Engineer: The target is a GH25 family lysozyme from Selenomonadaceae.

Target sequence: MFITHVNNAVAYNLPYGIYYYAHAATIDEAIDEANWVDMQIKTYLNGQNPPLGIWYDAEDKSMLKYNINVAYMIGNFINRLNELNYNYVGLYSSYNWLTNIIDLNLLADYVPIRTAQYYHENSFKLEYPNRICKIWQYTNCKQINNICLDCNIYYE

Starting nanobody: EVQLVESGGGLVQAGGSLRLSCAASGSDSYVFRSRWYRQAPGKQRELVASIFSSGTTNYVDSVKGRFTISRDNAENTLYLQMNSLKPEDTAVYYCWDFRLTDDLEEYWGQGTQVTVSS

Predicted starting complex, target first:
Amino acid sequence: MFITHVNNAVAYNLPYGIYYYAHAATIDEAIDEANWVDMQIKTYLNGQNPPLGIWYDAEDKSMLKYNINVAYMIGNFINRLNELNYNYVGLYSSYNWLTNIIDLNLLADYVPIRTAQYYHENSFKLEYPNRICKIWQYTNCKQINNICLDCNIYYE
Amino acid sequence: EVQLVESGGGLVQAGGSLRLSCAASGSDSYVFRSRWYRQAPGKQRELVASIFSSGTTNYVDSVKGRFTISRDNAENTLYLQMNSLKPEDTAVYYCWDFRLTDDLEEYWGQGTQVTVSS
Repeated sequence: MFITHVNNAVAYNLPYGIYYYAHAATIDEAIDEANWVDMQIKTYLNGQNPPLGIWYDAEDKSMLKYNINVAYMIGNFINRLNELNYNYVGLYSSYNWLTNIIDLNLLADYVPIRTAQYYHENSFKLEYPNRICKIWQYTNCKQINNICLDCNIYYE
Repeated sequence: EVQLVESGGGLVQAGGSLRLSCAASGSDSYVFRSRWYRQAPGKQRELVASIFSSGTTNYVDSVKGRFTISRDNAENTLYLQMNSLKPEDTAVYYCWDFRLTDDLEEYWGQGTQVTVSS
């Protein structure tokens, strides 16, 4: 339950990150999603910057509706949150999207990237030798307002 | 059904040029990314070049400055211009597309032989 997880993390001073499951198919929608995430943080997290970052989960087919490269939505989501003083904001996506759909050359090199698993680990590194993509599973966030709180799992 | 057909391969002397084409038929679906791969006898298939729908291109180091990938969306055709060819470029060349048809799927061509004589 989202509220229970939030209260426990705050009450026990646990480090946490949040994941937002994206649906934006336009740049303006991505900015709206960033503003909505800010509102949730102010409402439920007392305006505290999530210590382990804000992760834009870009893997839903709804984002492909208008044939706009998903990197534009990602970049504008991140930029809007940076304007709102959230500086630890990154991209989460499936391996298939990271290698075949999202043009990562359109994202600043410093944007952190996470994925649940690699298929062939060498494929991403071969195409993006200067990027770091970390394996990370978030399994505690099942469908509460497209925001997931996860305190406990890190992979490299 | 989407079909990719390569053409333009053949025998060429070292230092020569070839232009490969990969024509797609059976769909006008949006192409997110295209690639050329090659496979020399007894070796694994390797990436040569790729192009995103945005126009961004990538090349393996061994072909940089010699090969150029491009796409004509109106003709639904992918190209590989190969200049300054070397015997090491001898391989079967395959085109590859990633498209949204009924689902997000990859498609492969049948391959075209390129042979570079010394």

Analyst: All structures and binding changes here are computed predictions, not observations.

Engineer: Binder F52, in CDR2, rests against target I102 and D103. Judge the F52W candidate: does binding drop?

Analyst: No, predicted binding holds steady, so the parent stays. Tryptophan also reaches target T99, N100 and I101, but binder R35 and L47 lose target E127, perhaps cancelling the gain.

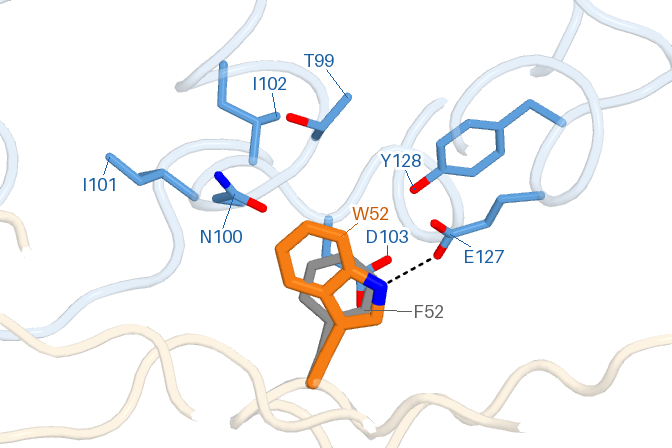
F52W beside target T99 to D103, with the old side chain gray, the new one orange and target residues blue. Dashes in these pictures mark polar contacts in a single prediction; a bond that most other predictions lack is treated as absent in the text.

Engineer: Does F52Y, at that same spot, hurt binding?

Analyst: Yes, it is predicted to hurt badly. No reliable complex emerges; the added hydroxyl may be hard to accommodate there.

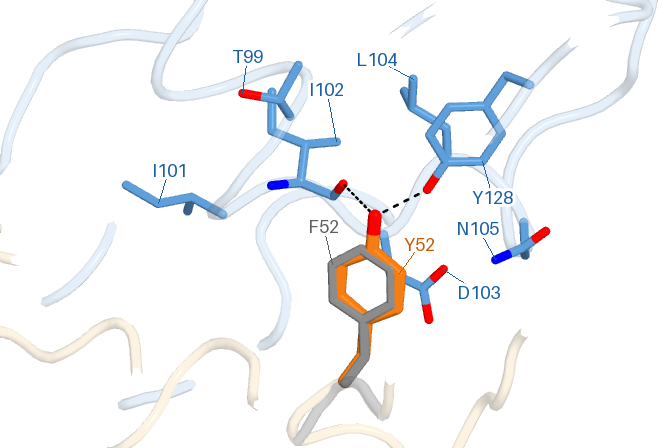
F52Y near target I102 and D103.

Engineer: In CDR1, binder R33 hydrogen-bonds to the target's T99 backbone, touches N100 and forms a salt bridge with E127. Binder D102, in CDR3, has no steady contact. With R33T+D102E, does the binder become less sticky?

Analyst: Yes, far less sticky in the model. Its placement is uncertain, and this pair alone cannot apportion blame.

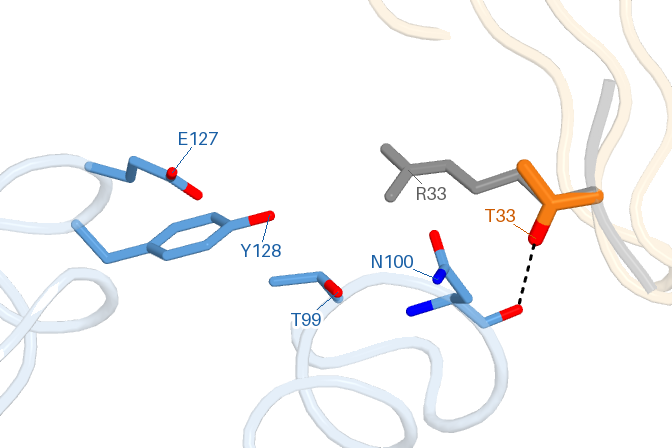
R33T near target T99, N100 and E127.

Engineer: Binder Y30, in CDR1, leans on target N67. What is the net effect of Y30H?

Analyst: No net effect is predicted. Histidine keeps that contact, suggesting a smaller ring suffices.

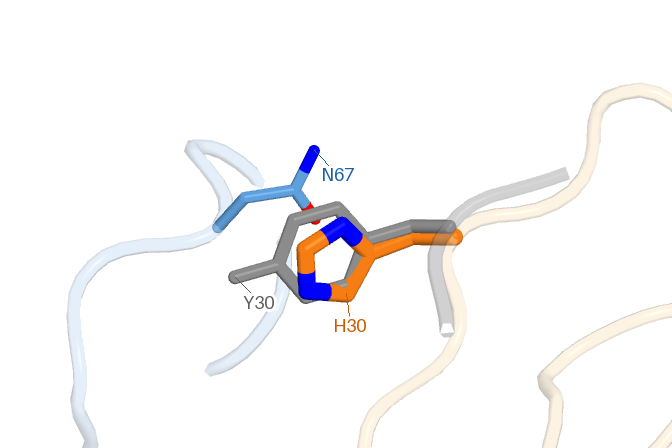
Y30H beside target N67.

Engineer: How would you describe the impact of R33Y, replacing the arginine that pairs with target E127?

Analyst: Negative, most likely. The model finds no convincing arrangement; a rigid ring may fit poorly where flexible arginine lay.

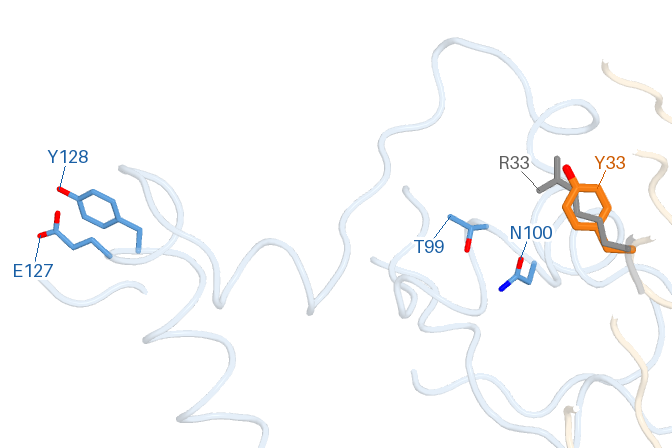
R33Y near target T99, N100 and E127.

Engineer: In CDR2, binder S54 and T56 hydrogen-bond to target D103, and T56 also presses against target D103 and N105. What happens with S54D+T56R?

Analyst: Predicted binding gets much weaker, with no dependable structure. Both hydroxyls disappear, aspartate may repel target D103 and arginine may crowd the site, but their effects cannot be separated.

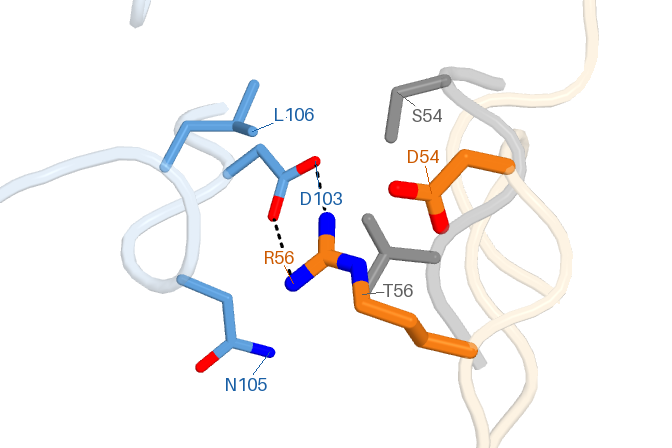
S54D+T56R near target D103, N105 and L106.

Engineer: Binder R35, in CDR1, hydrogen-bonds to the target's T99 backbone and N100, and pairs with E127. Binder L104, in CDR3, nestles against target K61, L64 and I101. Judge R35H+L104F: does binding drop?

Analyst: Yes, predicted binding drops sharply, leaving the contacts unresolved. Histidine may fall short of arginine's partners, phenylalanine may be too bulky, or both.

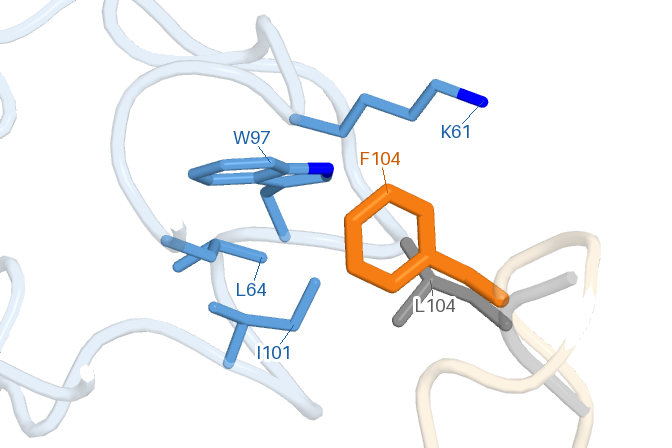
L104F among target K61, L64, W97 and I101.

Engineer: Back at binder R33, beside target T99, N100 and E127, does R33H hurt binding?

Analyst: Yes, severely, by prediction. No bound arrangement is trustworthy, though the result fits the idea that rings suit this position poorly.

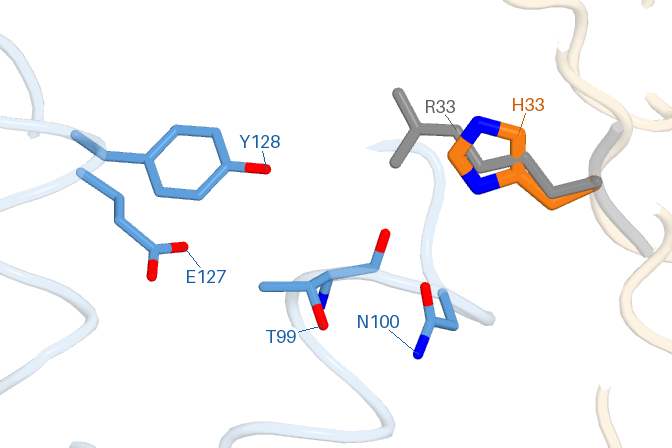
R33H near target T99, N100 and E127.

Engineer: F52M removes the binder's ring from target I102 and D103. Does the binder become less sticky?

Analyst: Yes, it is expected to be less sticky. Methionine's contacts are unclear, but a flexible chain may replace a flat ring poorly.

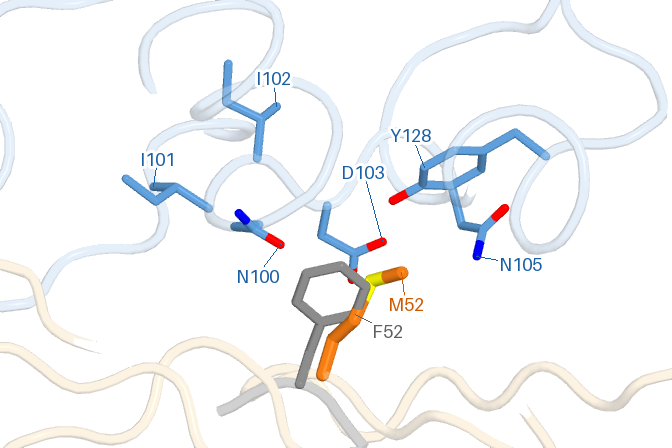
F52M near target I102 and D103.

Engineer: What is the net effect of R33T alone, shortening the binder side chain that reaches target E127?

Analyst: A net loss in predicted binding, without a settled complex. Losing arginine's contacts plausibly costs this parent. The loss is milder than with R33T+D102E, hinting that D102E adds harm, which the contacts don't explain.

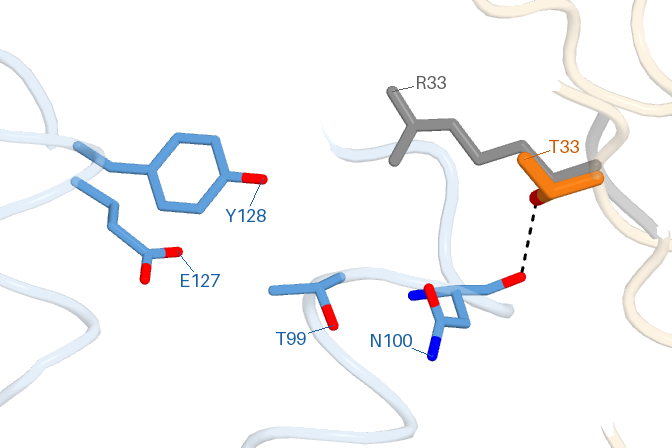
R33T near target T99, N100 and E127.

Engineer: Binder S54 hydrogen-bonds to target D103. How would you describe the impact of S54V?

Analyst: Strongly negative, the model says, so the starting design remains the parent. The geometry is uncertain, but valine has no hydroxyl to offer the carboxylate, a likely cause.

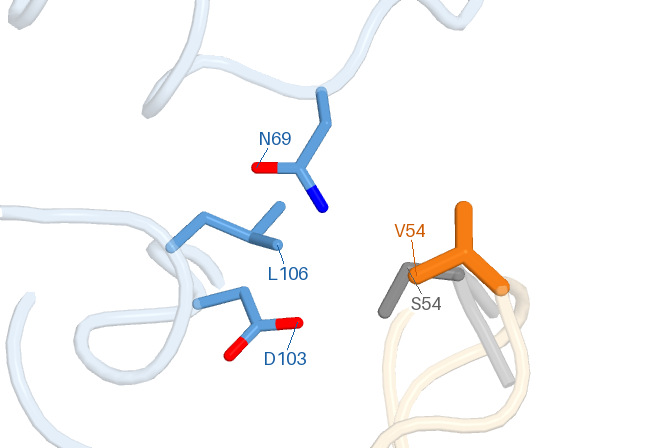
S54V near target N69, D103 and L106.

Engineer: What happens if we go with Y30Q, where the binder's tyrosine touches target N67?

Analyst: Nothing really; predicted binding is roughly unchanged, and the parent stays. Glutamine keeps the contact and adds a hydrogen bond to N67, which may merely replace one with water.

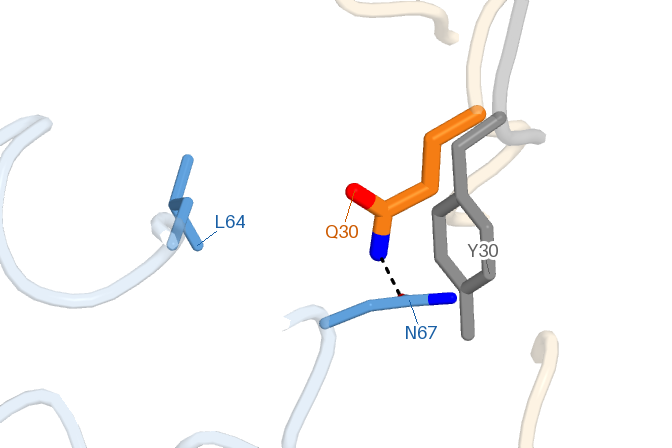
Y30Q near target L64 and N67.

Engineer: Binder T56 hydrogen-bonds to target D103 and lies against it and N105. Judge T56S: does binding drop?

Analyst: No, predicted binding climbs, and this candidate becomes the parent. Serine keeps the hydrogen bond and the N105 contact. Binder N58 now hydrogen-bonds to target N105 and the backbone of E127, which it also rests against. Removing a methyl group may let CDR2 settle better.

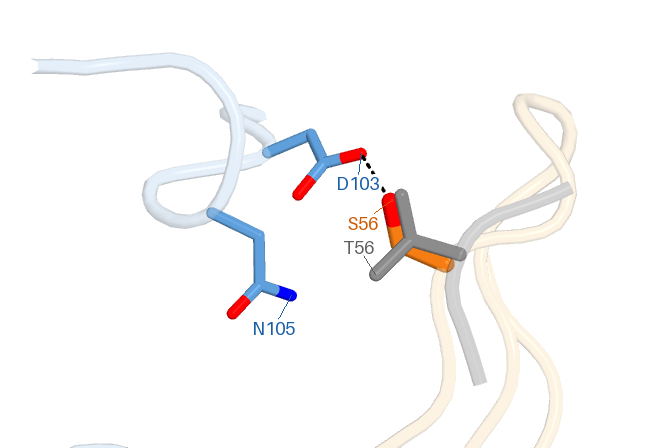
T56S beside target D103 and N105.

Engineer: In CDR1, binder F32 touches target L64, while binder R33 still holds target T99, N100 and E127. Does F32I+R33T hurt binding?

Analyst: No, it is predicted to help, and both mutations join T56S in the parent. Binder I32 meets target I101, and T33 hydrogen-bonds to the target's N100 backbone. Target E127 loses its contacts with binder positions 33, 35, 47 and 50. Since R33T alone hurts the starting design, threonine apparently depends on its surroundings, perhaps I32, S56 or both. Neither new mutation earns sole credit.

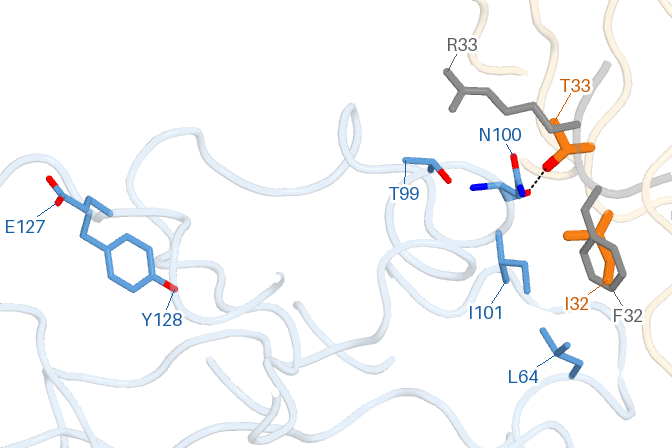
F32I+R33T near target L64, N100, I101 and E127.

Engineer: Binder F98, in CDR3, sits against target N100 and I101. With F98I, does the binder become less sticky?

Analyst: No, it becomes stickier in the model, and the mutation is kept. Isoleucine touches only target I101, while the backbone of binder D102 gains a hydrogen bond to target K61. The smaller side chain may let CDR3 sit closer.

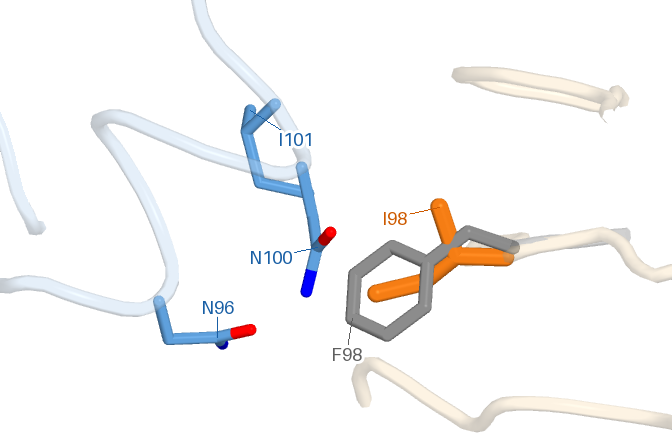
F98I near target N96, N100 and I101.

Engineer: Which design is best overall?

Analyst: F32I+R33T+T56S+F98I, predicted to bind far better than the start, with a confidently modelled interface.

Its sequence: EVQLVESGGGLVQAGGSLRLSCAASGSDSYVITSRWYRQAPGKQRELVASIFSSGSTNYVDSVKGRFTISRDNAENTLYLQMNSLKPEDTAVYYCWDIRLTDDLEEYWGQGTQVTVSS

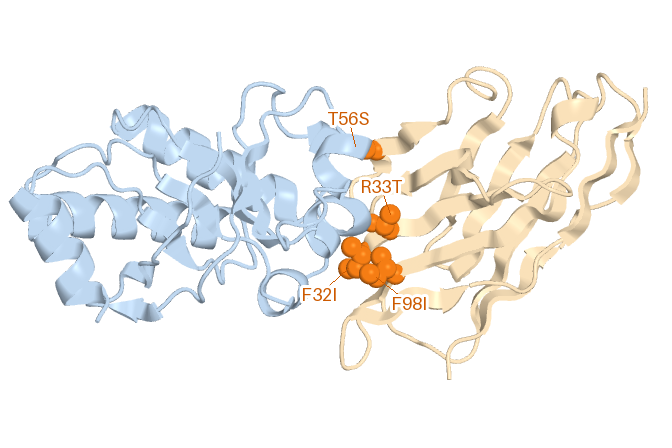
The final complex, with the target pale blue, the binder pale orange and the mutated side chains as orange spheres.

Engineer: What does this target want from a binder?

Analyst: The predictions favor aliphatic side chains on the target's hydrophobic patch of L64, W97 and I101, supplied by binder I32, I98, L100 and L104. Target D103 suits small hydroxyl donors at binder 54 and 56, with phenylalanine or tryptophan at 52. Binder T33 and R35 hydrogen-bond to the target's T99 and N100 stretch, binder N58 to target N105, and the acidic binder D103 pairs with target K61. Binder position 30 is tolerant, and salt bridges to target E127 appear dispensable.

On the binder, the predictions disfavor tyrosine or methionine at 52, valine at 54, and tyrosine or histidine at 33. They favor threonine at 33 only in the designs that also carry I32 and S56, so a mutation that loses alone can still belong in a better combination.